Nanobody mutations against a Kurthia phosphodiesterase

The target is glycerophosphodiester phosphodiesterase from Kurthia.

Target sequence: MSKLPIYAHRGVITKAPENSMAAFQQALEEQADGLEFDVQLTKDYVAIVTHDLNLKRLTGKNYQLNEVPYNQIRKLTVGKRFLKKGTTLLTFDELLAWLIPQQIPVNIELKESFIDQFAALESLVKKCGRLQHVHISSFHEDVLRDVKRINPSLETAFIPKKAFDWTSLQAAAHIDVIHANKKRYYKAKYLNAAQQAGKKVRFYNITGQENCLKNPHQTVIGWITDYPAVVYKNSVS

Starting nanobody, numbered sequentially along the chain: QLQLVESGGGLVQAGGSMRLSCAASRNIVNYSTGWHRQAPGKQRELVAKIFFTQEYDADSVKGRFTISRDNTKNTVYLQMNSLKVEDTAVYYCAARNFREREEYWGQGTQVTVSS

Computed backbone of the complex, before any changes:
Amino acid sequence: MSKLPIYAHRGVITKAPENSMAAFQQALEEQADGLEFDVQLTKDYVAIVTHDLNLKRLTGKNYQLNEVPYNQIRKLTVGKRFLKKGTTLLTFDELLAWLIPQQIPVNIELKESFIDQFAALESLVKKCGRLQHVHISSFHEDVLRDVKRINPSLETAFIPKKAFDWTSLQAAAHIDVIHANKKRYYKAKYLNAAQQAGKKVRFYNITGQENCLKNPHQTVIGWITDYPAVVYKNSVS
Amino acid sequence: QLQLVESGGGLVQAGGSMRLSCAASRNIVNYSTGWHRQAPGKQRELVAKIFFTQEYDADSVKGRFTISRDNTKNTVYLQMNSLKVEDTAVYYCAARNFREREEYWGQGTQVTVSS
Repeated sequence: MSKLPIYAHRGVITKAPENSMAAFQQALEEQADGLEFDVQLTKDYVAIVTHDLNLKRLTGKNYQLNEVPYNQIRKLTVGKRFLKKGTTLLTFDELLAWLIPQQIPVNIELKESFIDQFAALESLVKKCGRLQHVHISSFHEDVLRDVKRINPSLETAFIPKKAFDWTSLQAAAHIDVIHANKKRYYKAKYLNAAQQAGKKVRFYNITGQENCLKNPHQTVIGWITDYPAVVYKNSVS
Repeated sequence: QLQLVESGGGLVQAGGSMRLSCAASRNIVNYSTGWHRQAPGKQRELVAKIFFTQEYDADSVKGRFTISRDNTKNTVYLQMNSLKVEDTAVYYCAARNFREREEYWGQGTQVTVSS
């Protein structure tokens, strides 16, 4: 009976700004086994650790990140709810420099700004070779296909939307793992489809209150959560 | 305290094979476990690691070495094939728990590859 790995969603965001160095440092102090974070591209193809393409929610500026050069992005402040002066948006290169000596397991989610951006994707994927335990996730199958072309040994995880046909998984060489919303997909139909295809699943939107934490289905290989300490406490150990 | 004990080292001819074992004194399922090596006069380098379903191996050993783990026996294995003289080193088992910020090392086992 094994406890499954727990990934801190955008770091430990209950105590620090999401996708910030402080949130990732806090994850080392708490009961996460790894980190999950999001990456977007600026207009000039700088990889930024952030979820939304539109900057309004975190910065108050109604800008699309991929329409603004990095020199302007680096001036923006996030996280004043947690820090008096806030902090800047983190670049992937800055986070990578911190990750290399740590080697904590990471899930890197590549967002929509990576679609059709092969040169930037190739640069990022090659940098992941500096990491011992890394997997790439995306909502975008073409991004995952490109990742596999660049590095076939890098684990890829697909995040399905409602229209996705789970019976197609057996033939999907670009998909090693599914990352799935717990409420929508933790059901016999989808778990059986993954099992029949020989694919494993990590579930996100895990709060720590779910009954499946005590006896997870055999296809489940991890949890992605905003509440790693609660999930750890409530997991079978 | 987690105790790690390596076994399986020794002398082997170039082109040969060898299997190292690392027995842990308790459950290691939550640990990143693996092997490092240190050749005479060189810095210790990572050889291979395993964390749940994720495996990593260094470029210098890709295609020749395979790491595996049996959680029911609390044992990590390193299968070394197509050995080269430059693989000669002391091989150390290591286990790291990222959550508890704990790291443990074995005493090492010598692997000597003769030409």

Every structure and binding outcome described here is a computational prediction, not a measurement.

Is this binder improved by mutating asparagine 30 to arginine? It appears so, with a large predicted gain. In CDR1, Asn30 only grazes the target's Lys3, whereas Arg30 lies against the target's Lys3 and Tyr232 and forms a salt bridge with its Asp33. A long, positive side chain seems well suited to reaching that acid. The binder's Arg99 also leaves target Tyr232 and gains a hydrogen bond to the backbone of target Ala32. This variant becomes the incumbent, the design on which further mutations are made.

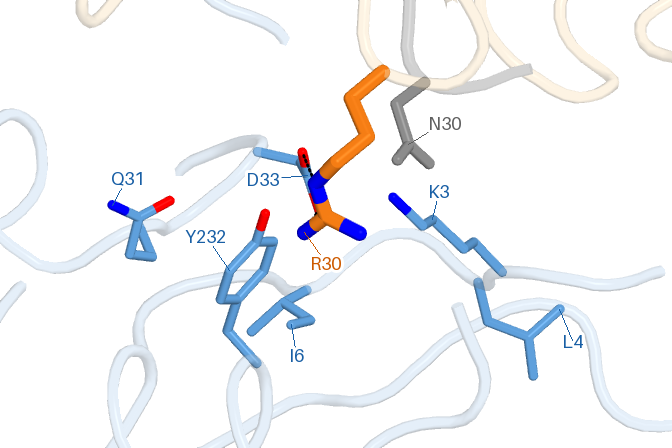
Asparagine 30 to arginine near target Lys3, Asp33 and Tyr232, with the old side chain gray, the new one orange and target residues blue. These views use one predicted model apiece and draw its polar contacts as dashes; the description keeps to bonds found in a majority of the models.

How would valine 29 to isoleucine, with tyrosine 31 to aspartate, change the interaction? It likely wouldn't, according to the prediction. Both sit in CDR1, where either residue at 29 just brushes target Lys3 and neither residue at 31 makes steady contact. The binder's Tyr56 comes away from target Gln132 at no evident cost. The incumbent stays.

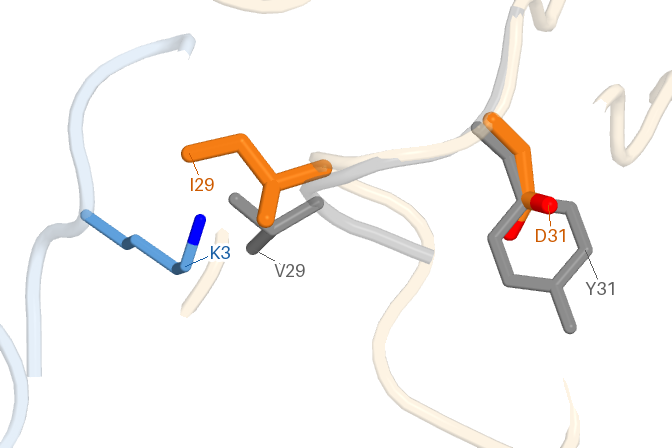
Valine 29 to isoleucine and tyrosine 31 to aspartate, with target Lys3.

Does isoleucine 50 to glutamine, with arginine 96 to histidine, raise, lower or preserve binding? It raises predicted binding, and both mutations are kept. Position 50 in CDR2 skims target His133 before and after. In CDR3, Arg96 rests against target Gln102, while the shorter His96 hardly reaches it or Gln103. The binder's Arg99 gains a hydrogen bond to the backbone of target Leu28 but loses a salt bridge with target Asp33. That rearrangement may help, though neither mutation can be credited alone.

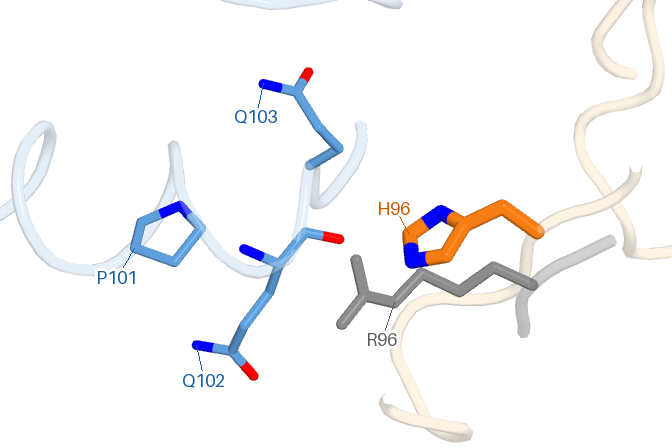
Arginine 96 to histidine, with target Pro101, Gln102 and Gln103.

Is binding enhanced by valine 29 to isoleucine together with tyrosine 56 to aspartate? Yes, it is predicted to be, and this becomes the incumbent. Ile29 lightly touches target Ser2 as well as Lys3, and position 56 in CDR2 has no stable contact in either form. These contacts do not explain the gain.

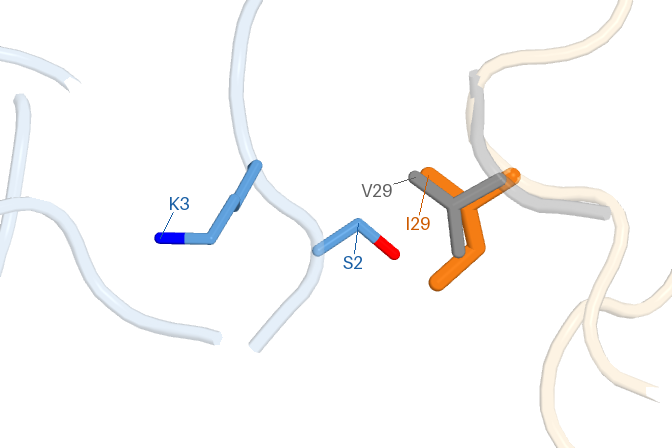
Valine 29 to isoleucine, with target Ser2 and Lys3.

Which direction does binding move with arginine 30 to lysine? Sharply downward in the prediction, so Arg30 stays. Lysine keeps the salt bridge with target Asp33 and the contact with target Tyr232, but the binder's Arg99 loses its hydrogen bond to the backbone of target Gln31. Charge alone seems insufficient; arginine's flat tip, with its additional hydrogen-bond donors, may organize this patch better.

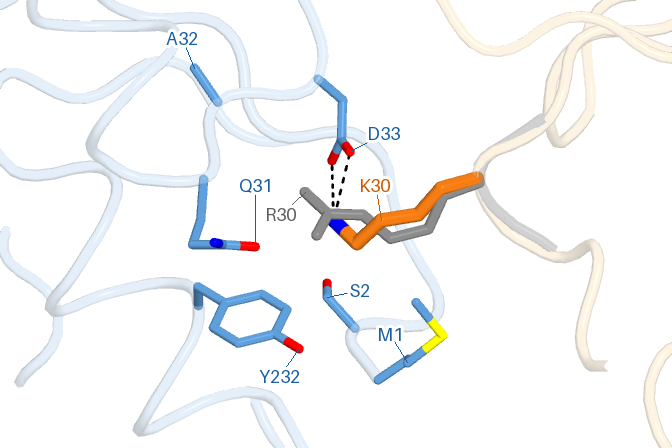
Arginine 30 to lysine, with target Gln31, Asp33 and Tyr232.

Is the binder improved by phenylalanine 51 to tryptophan plus glutamate 100 to serine? It appears not; predicted binding worsens greatly, and neither is kept. In CDR2, Phe51 meets the target's Asp33, Pro105 and His133, and the larger Trp51 adds Pro5 and Tyr7. Position 100 in CDR3 has no steady partner either way, but the binder's Phe98 shifts from target Leu28, Asp33 and Gln102 to Gln103 and His133. That displacement may outweigh the added packing.

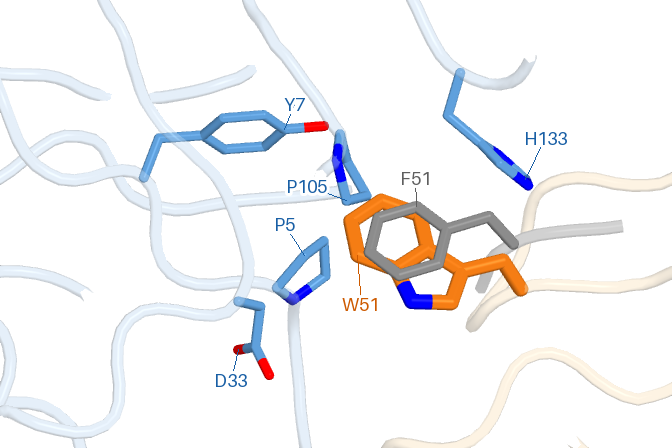
Phenylalanine 51 to tryptophan, with target Pro5, Tyr7, Asp33, Pro105 and His133.

How would serine 32 to phenylalanine, with histidine 96 to arginine, change the interaction? It would be expected to weaken it greatly, so the incumbent stands. Position 32 in CDR1 trades a hydrogen bond to target His133 for packing against that residue and Pro105. Arg96 bonds to the backbone of target Gln102, while the binder's Phe98 loses touch with Gln102 and its Arg99 loses the bond to target Gln31. A disturbed CDR3 is a plausible cause, but the trial does not separate the mutations.

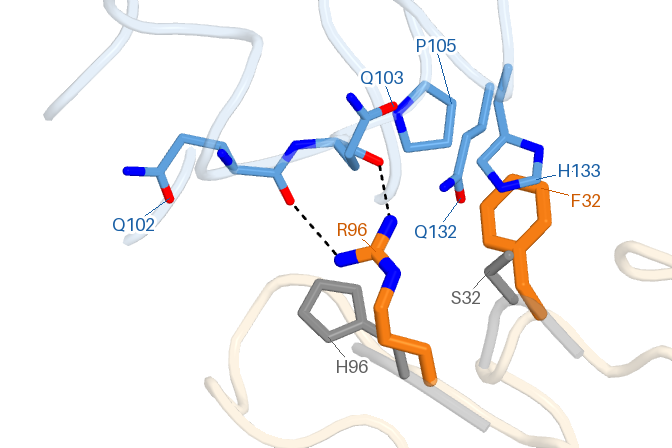
Serine 32 to phenylalanine and histidine 96 to arginine, with target Gln102, Pro105 and His133.

Does threonine 53 to valine, with phenylalanine 98 to leucine, raise, lower or preserve binding? It lowers predicted binding severely, and both are dropped. In the incumbent, Thr53 in CDR2 leans on target Ile221, and Phe98 in CDR3 nestles among the target's Leu28, Asp33, Gln102, Ile104 and Pro105. The variant cannot be placed reliably on the target, so its contacts are unknown.

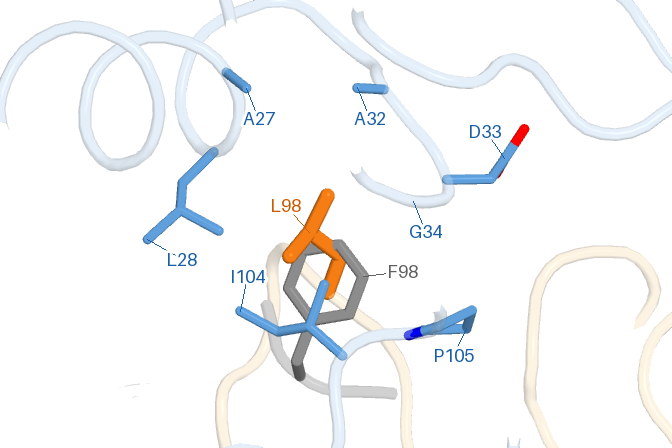
Phenylalanine 98 to leucine, with target Leu28, Asp33, Ile104 and Pro105.

Is binding enhanced by pairing phenylalanine 51 to tryptophan with phenylalanine 98 to leucine? No, modelled binding is much diminished, and the incumbent remains. Trp51 again adds target Pro5 and Tyr7, but Leu98 misses target Gln102, and the binder's Arg99 loses its bonds to the backbone of target Gln31 and Ala32. More bulk at 51 apparently cannot make up for losing the ring at 98.

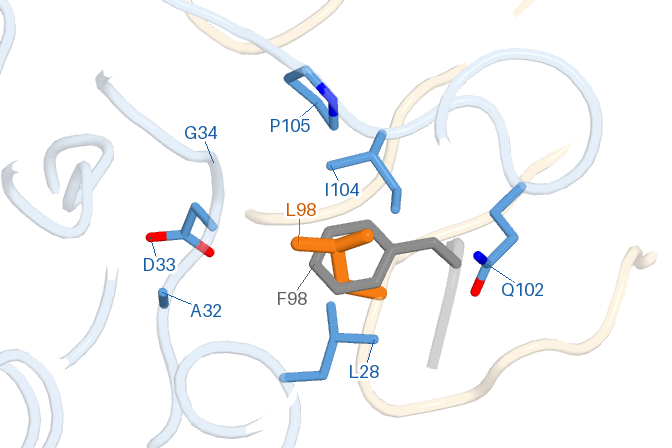
Phenylalanine 98 to leucine, with target Leu28, Gln102, Ile104 and Pro105.

Which direction does binding move with glutamate 100 to serine alone? Downward, as computed, so Glu100 is retained. Neither side chain holds the target steadily, yet the binder's Phe98 loses target Gln102 and its Arg99 loses the bond to target Gln31. Glutamate may support the shape of CDR3, which could account for part of the earlier loss alongside Trp51.

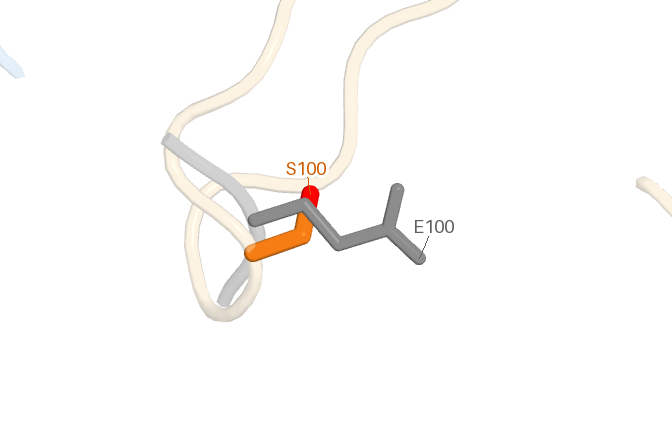
Glutamate 100 to serine, with no target residue near enough to draw.

Is the binder improved by glutamine 50 to isoleucine with threonine 53 to valine? It appears not; predicted binding is far worse, and the pair is discarded. Ile50 gives up a faint touch on target His133, Val53 still meets target Ile221, and the binder's Arg99 loses its bond to target Gln31. Both mutations remove polar groups from CDR2, but the contacts say little about why the loss is so large.

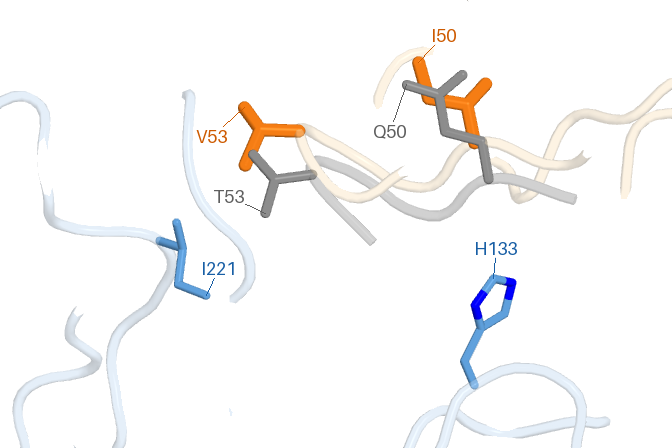
Glutamine 50 to isoleucine and threonine 53 to valine, with target His133 and Ile221.

How would phenylalanine 51 to histidine, with phenylalanine 98 to arginine, change the interaction? It would weaken it greatly, by prediction, so both phenylalanines stay. No dependable bound arrangement emerges. Both original rings touch target Pro105, and polar or charged replacements probably suit that largely hydrophobic neighborhood poorly.

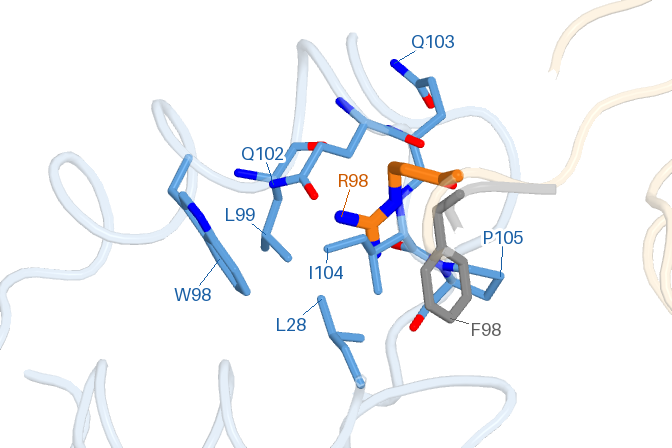
Phenylalanine 98 to arginine, overlaid on the incumbent's pose, with target Leu28, Ile104 and Pro105.

Does serine 32 to glutamate, with lysine 49 to histidine, raise, lower or preserve binding? It lowers computed binding steeply, and neither is adopted. In the incumbent, Ser32 hydrogen-bonds to target His133, while Lys49 in CDR2 lies along target Gln132 and His133 and bonds to the Gln132 backbone. The variant has no trustworthy placement. Burying an acid at 32 might be costly, but that remains a guess.

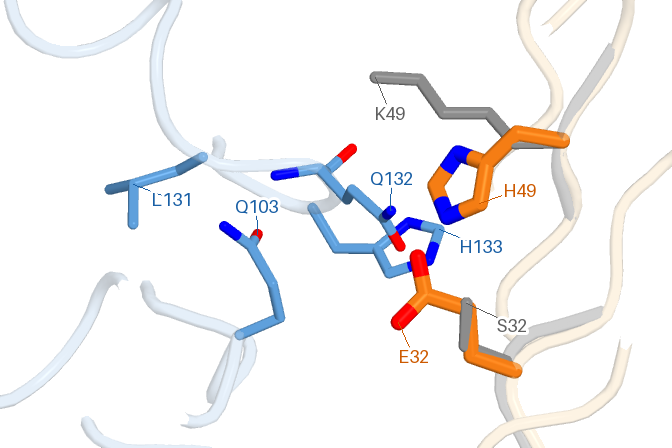
Serine 32 to glutamate and lysine 49 to histidine, overlaid on the incumbent's pose, with target Gln132 and His133.

Is binding enhanced by phenylalanine 98 to leucine with arginine 101 to isoleucine? No, it is predicted to be greatly diminished, leaving the incumbent in place. Arg101 in CDR3 has no lasting target contact, so the well-packed Phe98 seems the likelier loss, but the variant's position is too uncertain to tell.

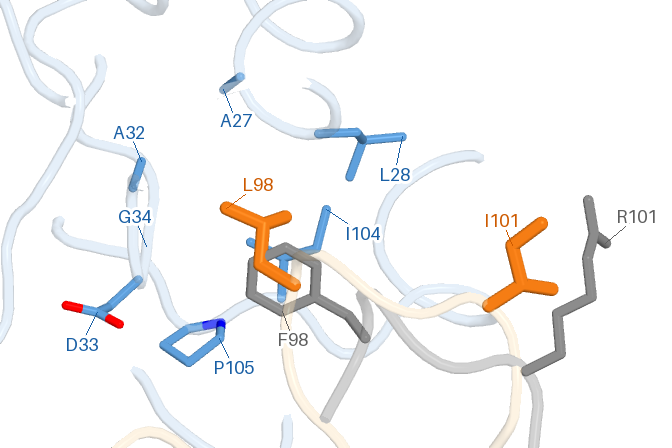
Phenylalanine 98 to leucine and arginine 101 to isoleucine, with target Leu28, Ile104 and Pro105.

Which direction does binding move with phenylalanine 98 to leucine by itself? Far downward in the prediction, so Phe98 stays. Leucine still meets the target's Leu28, Asp33 and Ile104 but loses Gln102 and Pro105, and the binder's Arg99 loses its bond to target Gln31. Being hydrophobic is apparently not enough: the site seems to need a broad, flat ring. This mutation could explain the losses of all the pairs containing it.

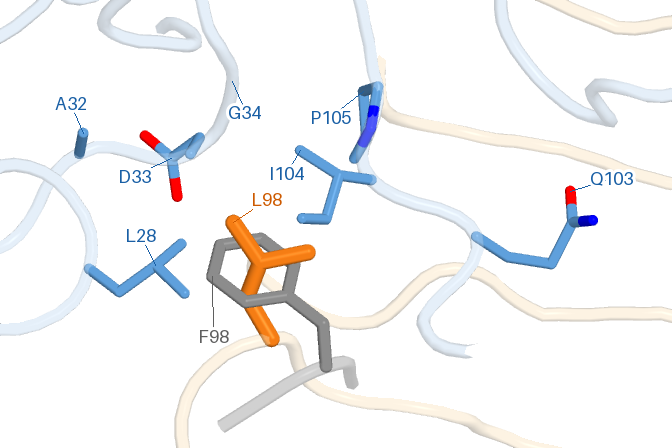
Phenylalanine 98 to leucine, with target Leu28, Asp33, Ile104 and Pro105.

Is the binder improved by serine 32 to phenylalanine with phenylalanine 51 to tryptophan? It appears so; predicted binding improves, and both are kept. Phe32 replaces the hydrogen bond to target His133 with packing against His133 and Pro105. Trp51 leaves His133, keeps target Asp33 and Pro105, and adds Pro5 and Tyr7. The binder's Ile29 gains target Met1, while its Lys49 releases target Gln132 and His133. Each mutation loses with other partners, so the rings may complement each other here, though neither is tested alone.

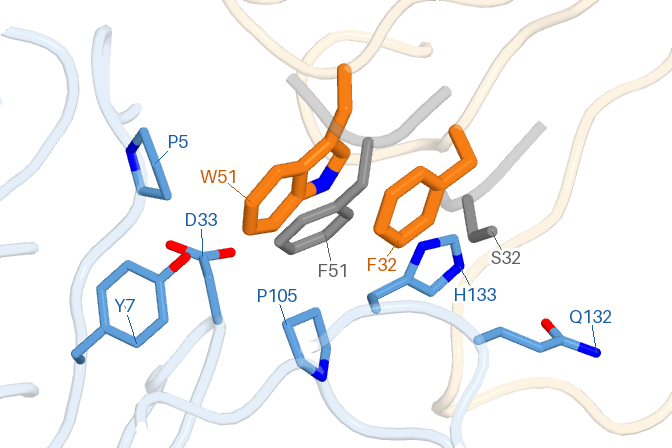
Serine 32 to phenylalanine and phenylalanine 51 to tryptophan, with target Pro5, Tyr7, Pro105 and His133.

This last incumbent is the best design overall, with a confidently modelled interface and far better predicted binding than the start. Its new residues are Ile29, Arg30, Phe32, Gln50, Trp51, Asp56 and His96.

Final sequence: QLQLVESGGGLVQAGGSMRLSCAASRNIIRYFTGWHRQAPGKQRELVAKQWFTQEDDADSVKGRFTISRDNTKNTVYLQMNSLKVEDTAVYYCAAHNFREREEYWGQGTQVTVSS

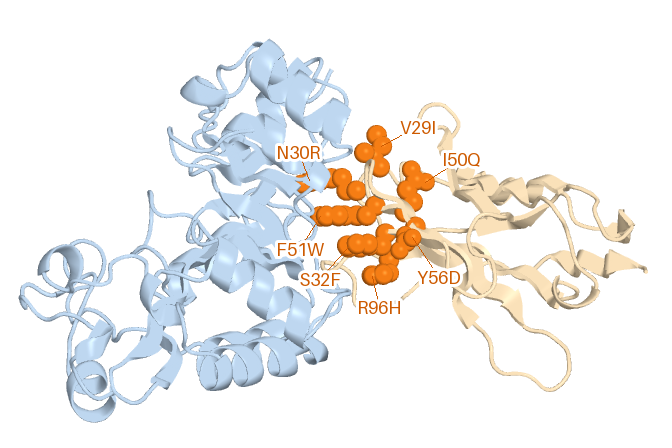
The final complex, with the target pale blue, the binder pale orange and side chains that differ from the start as orange spheres.

What does this target want from a binder? The predictions most clearly favor arginine at 30, pairing with target Asp33 and hydrogen-bonding to Gln31, and phenylalanine at 98, against target Leu28, Ile104 and Pro105. They also favor Phe32 and Trp51 together around target Pro105. The binder's Phe52 covers the target's Lys3, Leu4 and Pro5, and its Arg99 bonds to the target backbone, though neither is varied.

The predictions disfavor lysine at 30, leucine at 98 and serine at 100, even though position 100 makes no steady contact. On the weaker evidence of paired mutations, they also disfavor polar replacements for the rings at 51 and 98, hydrophobic residues at both 50 and 53, Glu32 with His49, and a return to arginine at 96.